The binder covers a surface formed by the target's N-terminal loop, a nearby helix, and several neighbouring loops and strands. The target is an amidase domain-containing protein from Leptospira saintgironsiae, and the binder is a three-helix minibinder of 71 residues. Every structure and effect described here comes from computer prediction, not measurement.

Target sequence: MIMILNPNEINFVELTLTTRVPDHFIENNQVIDPVIAGKIELDRKYRQEFSTAIPRSNPCNYYNCHGLTFASRRTRVINSNEIQIILEDDSYKQIENIRNVMPGDIVVYYQEGDAQHSAIVINVDLTTVLTQVKVVSKWGEGSEFIHLINDCPYARDSDEIKYYRVHSVEHE

Starting binder sequence: SEVEELLAEANEVLPLMAHGANSSPELRQAFEELNALAIRLQDAADDGDVSDEEFEEMAKQYKRLARKANR

The two are predicted to dock like this:
């Protein structure tokens, strides 16, 4: 038996979120409702499947992956087009050589040009031939996890992973 | 069957995606596409007449939509 569900209404607000360009408003939604049981169960399944990823928080609706990366854990940024606006306006520059990646840099996981997921670099191990990048990322409404760059559900569905660093724009 | 298994997965994901879809046009569209895919899968399960290529296309679409459920 199949039940086709209609979207449920939830309580959300849009915060005033801008880039360095004050009139560039970033679409966002802060959800204050509790995490539904299905999302808590998904988080539990991810902890079992990705056993080397270390959970660092409980599930919550206040922010998502992009909210962690770009919005200080205050809101969710769902629309992937907003990510490209942020990267441009805030002067993020791509780091093309993985050996130049440093803690505090960010990672964006792409599928066909869409920013599927994002993360913050917390450690880079350069002591071996294989550079190992460790990140923290928020898995939707689930937990924050500390994990190797490819040790998450979003990496399997991404065709491109890019590193970025924010630069100051010095103007007169 | 493969079709019935994918349909069961879609039906597990649909409620997760339905929650909060009203807050984001991107999530709403993904939810509507997954609903349509579930209907296609149900029809395929009922008929039993789906090619390997068509099934792979539906599975690929499901994977793309499902990852938006917990972005």
């Amino acid at each position: 038996m199949i039940m086709i569900l209609n979207p449920n209404e939830i309580n959300f607000v849009e915060l005033t979120l801008t880039t360095r360009v004050p009139d560039h408003f970033i679409e966002n939604n802060q959800v204050i409702d509790p995490v539904i049981a299905g999302k808590i169960e998904l988080d539990r399944k991810y902890r079992q499947e990705f056993s080397t990823a270390i959970p660092r928080s409980n599930p919550c609706n206040y922010y998502n992956c992009h909210g962690l990366t770009f919005a200080s854990r205050r809101t969710r940024v769902i629309n992937s087009n907003e990510i490209q606006i942020i990267l441009e306006d805030d002067s993020y520059k791509q780091i093309e050589n993985i050996r130049n990646v440093m803690p505090g840099d960010i990672v964006v996981y792409y599928q066909e040009g869409d920013a599927q997921h994002s993360a913050i670099v917390i450690n880079v191990d350069l002591t071996t031939v294989l550079t190992q990048v460790k990140v923290v990322s928020k898995w939707g409404e689930g937990s924050e996890f500390i994990h190797l760059i490819n040790d998450c559900p979003y990496a399997r569905d991404s065709d491109e992973i890019k590193y970025y660093r924010v630069h100051s724009v010095e103007h007169e | 069957s493969e079709v019935e298994e994918l349909l069961a997965e879609a039906n597990e994901v649909l409620p997760l995606m339905a929650h909060g879809a009203n807050s984001s046009p991107e999530l709403r569209q993904a939810f509507e596409e997954l609903n349509a895919l579930a209907i296609r899968l149900q029809d395929a399960a009922d008929d039993g007449d789906v090619s390997d290529e068509e099934f792979e296309e539906m599975a690929k679409q499901y994977k793309r939509l499902a990852r938006k459920a917990n972005r």

Each variant is built on the running best and compared with it. Residues are the binder's unless identified as the target's.

## Variant 1

Problem: What do P15Y and A18N do in helix 1?

Solution: They are predicted to be neutral and are not kept. Tyr15, like the proline, only grazes the target. Asn18 repeats alanine's backbone hydrogen bond to target Asn8, which needs no particular side chain.

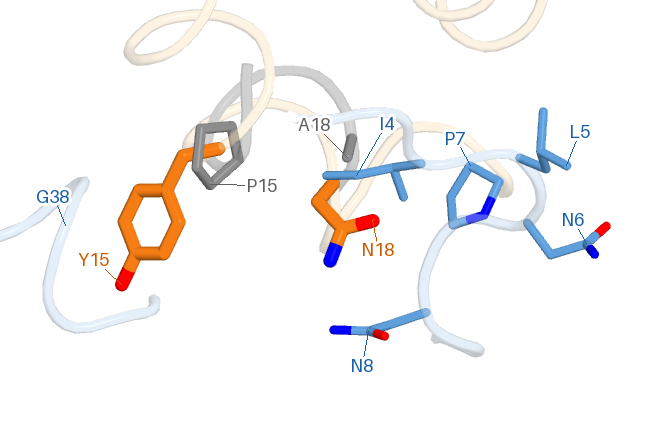
A18N and P15Y near target Leu5, Asn8 and Gly38, with old side chains gray, new ones orange and target residues blue. Each close-up shows one of several predicted models, with close polar atoms joined by dashes; the discussion ignores those that don't recur across predictions.

## Variant 2

Problem: How does the binder fare with G20L in helix 1 and F31I in helix 2?

Solution: Predicted affinity falls sharply, so both are dropped. Gly20 lies near target Asn8, Ile10 and Arg76, while Phe31 rests against target Leu5, Asn6 and Pro7. Crowding by leucine or loss of the ring could be responsible, but the variant has no reliable modelled placement.

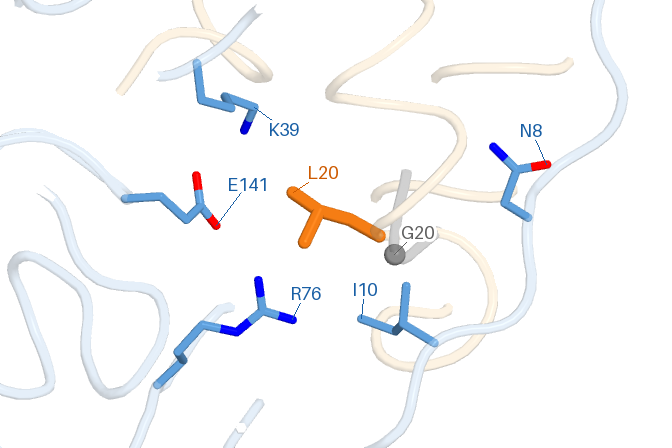
G20L laid onto the earlier pose, near target Asn8, Ile10 and Arg76.

## Variant 3

Problem: What happens when A18N is paired with S23N in helix 1?

Solution: The variant ranks lower and is set aside. Ser23 nestles among target Ile10, Phe12 and Asn29 and hydrogen-bonds to target Arg76. Asparagine may fit poorly there, especially as variant 1 tolerates A18N, though the new binding geometry is too uncertain to tell.

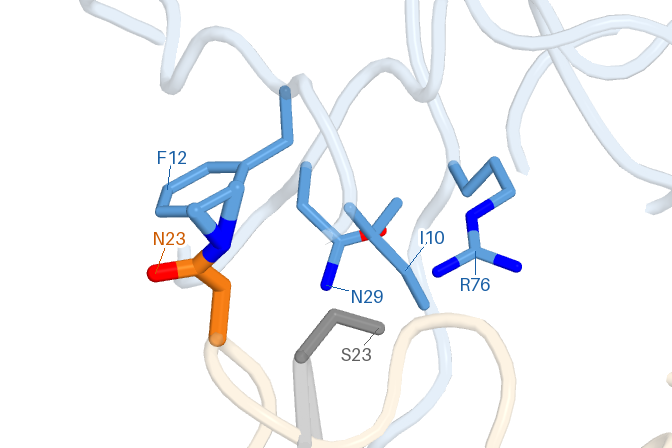
S23N among target Ile10, Phe12, Asn29 and Arg76.

## Variant 4

Problem: What follows from L14D in helix 1 and R71H at the C-terminus?

Solution: Computed binding goes down steeply, and neither is kept. Leu14 only brushes target Leu5, whereas Arg71 hydrogen-bonds to the backbone of target Ile78 and lies against target Gln116. Histidine may lack the reach, or aspartate may destabilize the helix; no dependable pose emerges to show which.

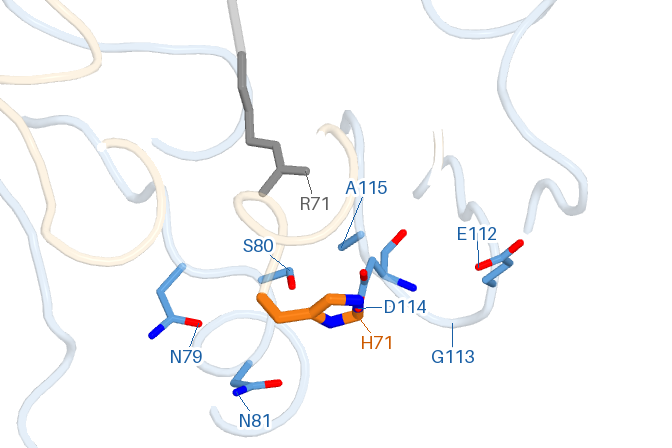
R71H laid onto the earlier pose, near target Asn79, Ser80 and Asp114.

## Variant 5

Problem: Does E26A, in helix 2, make a difference?

Solution: Predicted affinity holds steady, and the running best stands. Alanine touches target Asn79 as glutamate does, suggesting that this contact needs neither length nor charge.

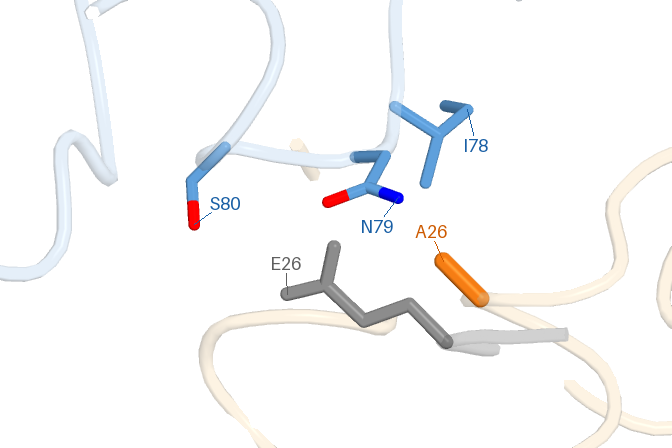
E26A beside target Ile78, Asn79 and Ser80.

## Variant 6

Problem: What is the effect of L16I in helix 1 together with E26I?

Solution: The variant ranks about the same and is not adopted. Ile16 keeps leucine's contact with target Lys39 but leaves target Gly38. Ile26 adds target Ile78 to the existing contact with target Asn79, with no net benefit for the pair.

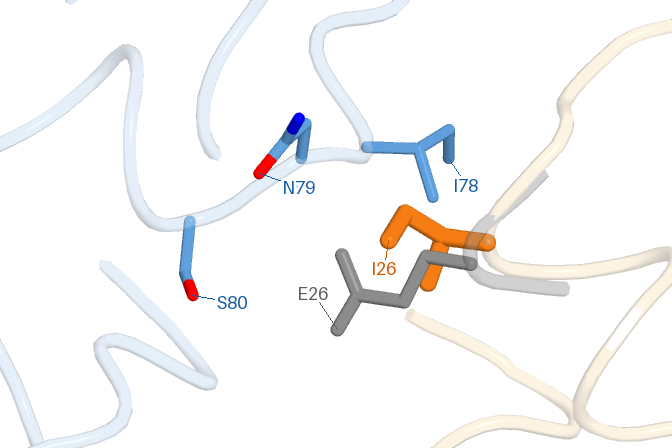
E26I beside target Ile78, Asn79 and Ser80.

## Variant 7

Problem: How do S23T and F31W affect the design?

Solution: Computed binding is essentially unchanged, and neither is retained. Threonine, also a small hydroxyl residue, preserves serine's contacts, including the hydrogen bond to target Arg76. Trp31 has no consistent hold on the target, so Phe31's packing on target Leu5, Asn6 and Pro7 appears dispensable.

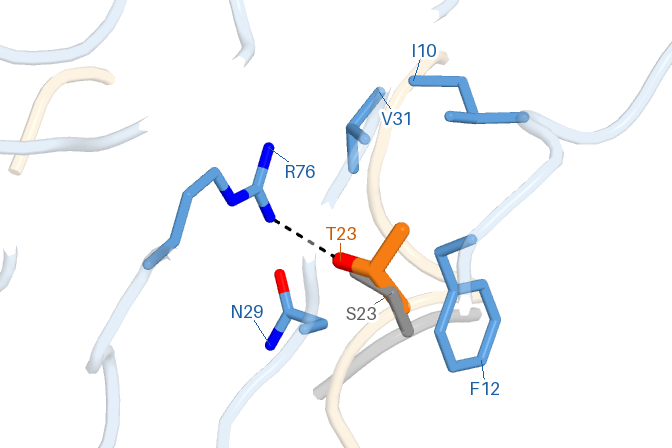
S23T among target Ile10, Phe12, Asn29 and Arg76.

## Variant 8

Problem: What comes of combining A18H with E26D?

Solution: Predicted affinity rises, and this becomes the running best. Where alanine offers only a backbone bond, histidine's polar ring both hydrogen-bonds to and lies against target Asn8. His19 and Gly20 also engage that target residue, while Asp26 simply maintains contact with target Asn79. A closer fit to the N-terminal loop plausibly explains the gain, though neither mutation is tested alone.

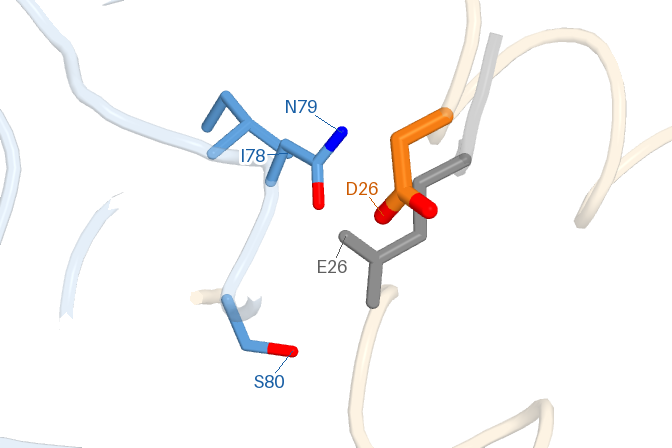
E26D beside target Ile78, Asn79 and Ser80.

## Variant 9

Problem: What does K68Y do near the end of helix 3?

Solution: The variant is predicted to bind far more tightly and becomes the running best. Lys68 makes no lasting contact, but Tyr68 packs against target Ile78, as Arg71 now does too. The broad ring probably shields this hydrophobic side chain from water better than a flexible, charged lysine can.

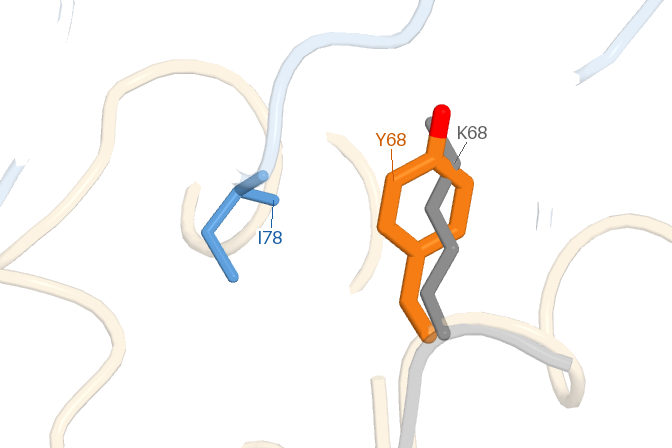
K68Y next to target Ile78.

## Variant 10

Problem: How does the design respond to G20N and, in helix 2, P25K?

Solution: Computed binding goes up, and both are carried forward. Asn20 trades glycine's backbone bond with target Asn8 for a hydrogen bond to target Glu141, whose carboxylate suits an amide donor. His18 spreads onto target Asn6 and Pro7, while Lys25, like proline, only skims target Glu27. The new contacts may explain the gain, but the two mutations' shares are unknown.

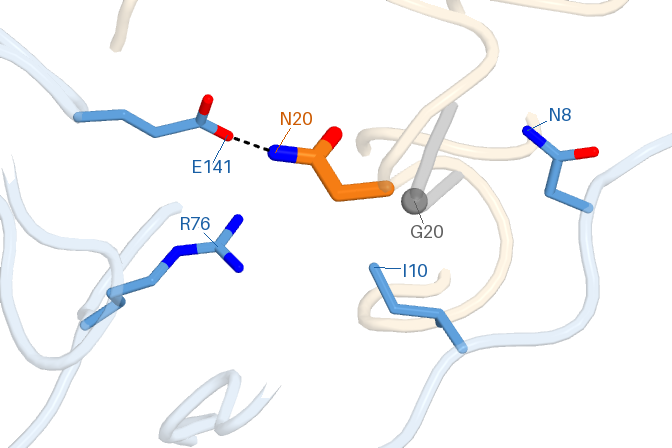
G20N among target Asn8, Ile10, Arg76 and Glu141.

## Variant 11

Problem: What results from F31Y together with R67K in helix 3?

Solution: The pair is predicted to be strongly deleterious and is discarded. Lys67 keeps the salt bridge to target Asp114 but loses arginine's packing against it and target Gln111, Gln116 and Asp157. Tyr31 loses touch with target Leu5. Since variant 7 tolerates a similar loss at 31, the missing flat guanidinium group at 67 is the likelier cause.

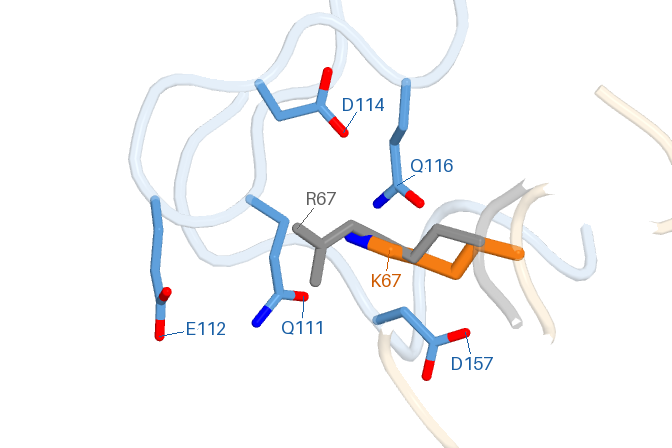
R67K near target Gln111, Asp114, Gln116 and Asp157.

## Variant 12

Problem: Where do S23A and Y68L leave the design?

Solution: It ranks far lower, so the running best stands. Ala23 stays against target Phe12 but lacks serine's hydroxyl for bonding to target Arg76. Leu68, although hydrophobic, scarcely reaches target Ile78, which tyrosine covers.

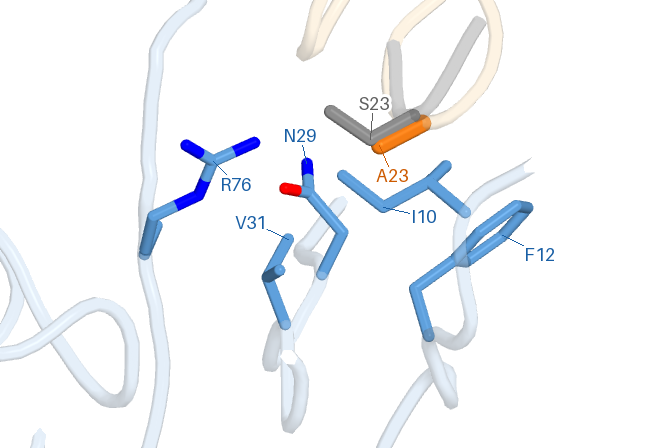
S23A among target Ile10, Phe12, Asn29 and Arg76.

## Variant 13

Problem: What does S23A do alone?

Solution: It is predicted to be neutral and is not kept. Ala23 only grazes its surroundings, giving up serine's hydrogen bonds to target Asn29 and Arg76 at little apparent cost. This points to Y68L as the main liability in variant 12.

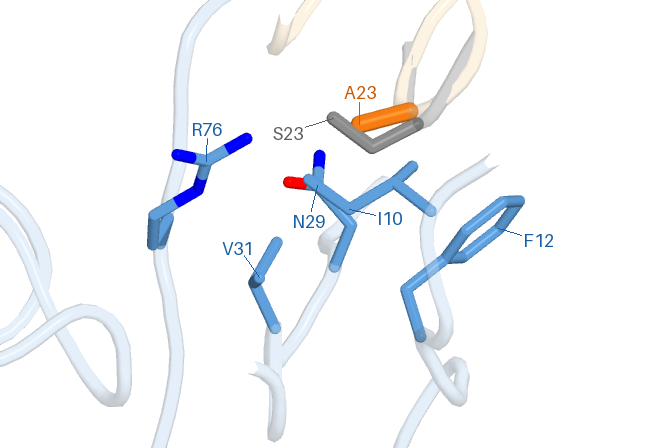
S23A near target Phe12, Asn29, Val31 and Arg76.

## Variant 14

Problem: Does A38G, in helix 2, alter the prediction?

Solution: Computed binding stays level, and the running best is unchanged. Ala38 only brushes target Ile2, so there is probably little to lose when glycine gives up that contact.

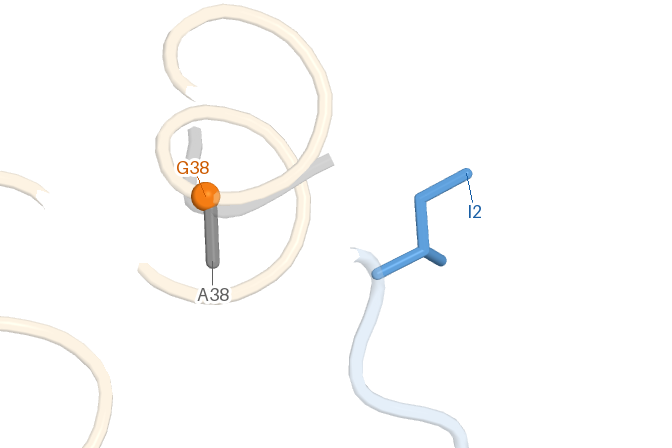
A38G near target Ile2.

## Variant 15

Problem: What do L16T and H18V do in helix 1?

Solution: The variant is predicted to bind much more weakly and is not adopted. Thr16 exchanges leucine's packing on target Gly38 and Lys39 for hydrogen bonds to target Lys39 and Glu141, and Asn20 loses its bond to the latter. Val18 packs on target Leu5, Pro7 and Ile10 but lacks histidine's hydrogen bonds to target Asn6 and Asn8. Either disruption could account for the drop.

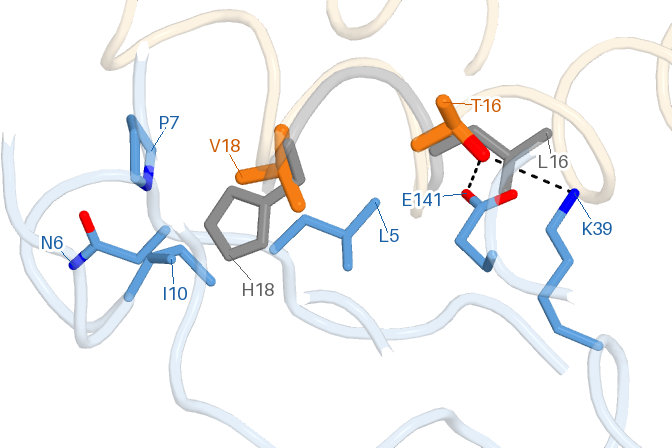
H18V and L16T, with the old binder laid onto the new pose, near target Leu5, Pro7, Lys39 and Glu141.

## The overall best

Variant 10 is the overall best, carrying A18H, G20N, P25K, E26D and K68Y. It ranks far higher than the start, and its interface is predicted with confidence.

Final binder sequence: SEVEELLAEANEVLPLMHHNANSSKDLRQAFEELNALAIRLQDAADDGDVSDEEFEEMAKQYKRLARYANR

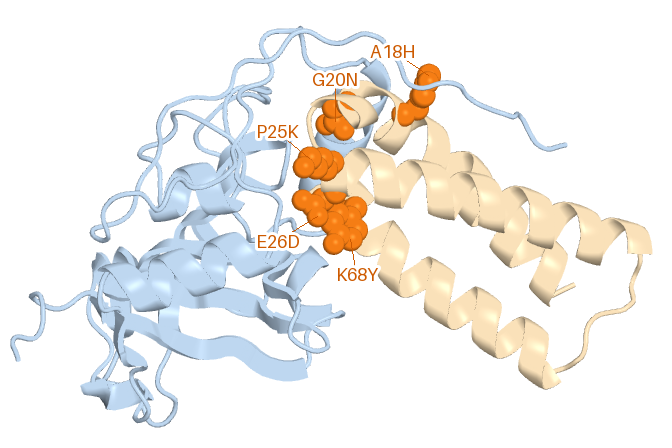
The final complex, with the target pale blue, the binder pale orange and side chains that differ from the start as orange spheres.

## What this target wants

The predictions most clearly favor a broad aromatic side chain at 68 to cover target Ile78: tyrosine is preferred to lysine and, apparently, leucine. Evidence from paired mutations also favors keeping Arg67 against target Asp114 and Gln116, and the long reach of Arg71. Between them, Ala69 and Asn70 hydrogen-bond to target Lys39, though neither is varied.

In helix 1, the predictions favor hydrogen-bonding side chains at 18 and 20: histidine along target Asn6, Pro7 and Asn8, and asparagine facing target Glu141. Position 16 accepts leucine or isoleucine against target Lys39. Position 23 accepts small residues (serine, threonine or alanine), and positions 15, 26 and 38 appear permissive.

The predictions argue against Leu68 and, less certainly, Lys67 and Asn23. They also disfavor G20L with F31I, L14D with R71H, and L16T with H18V, without separating the members of each pair.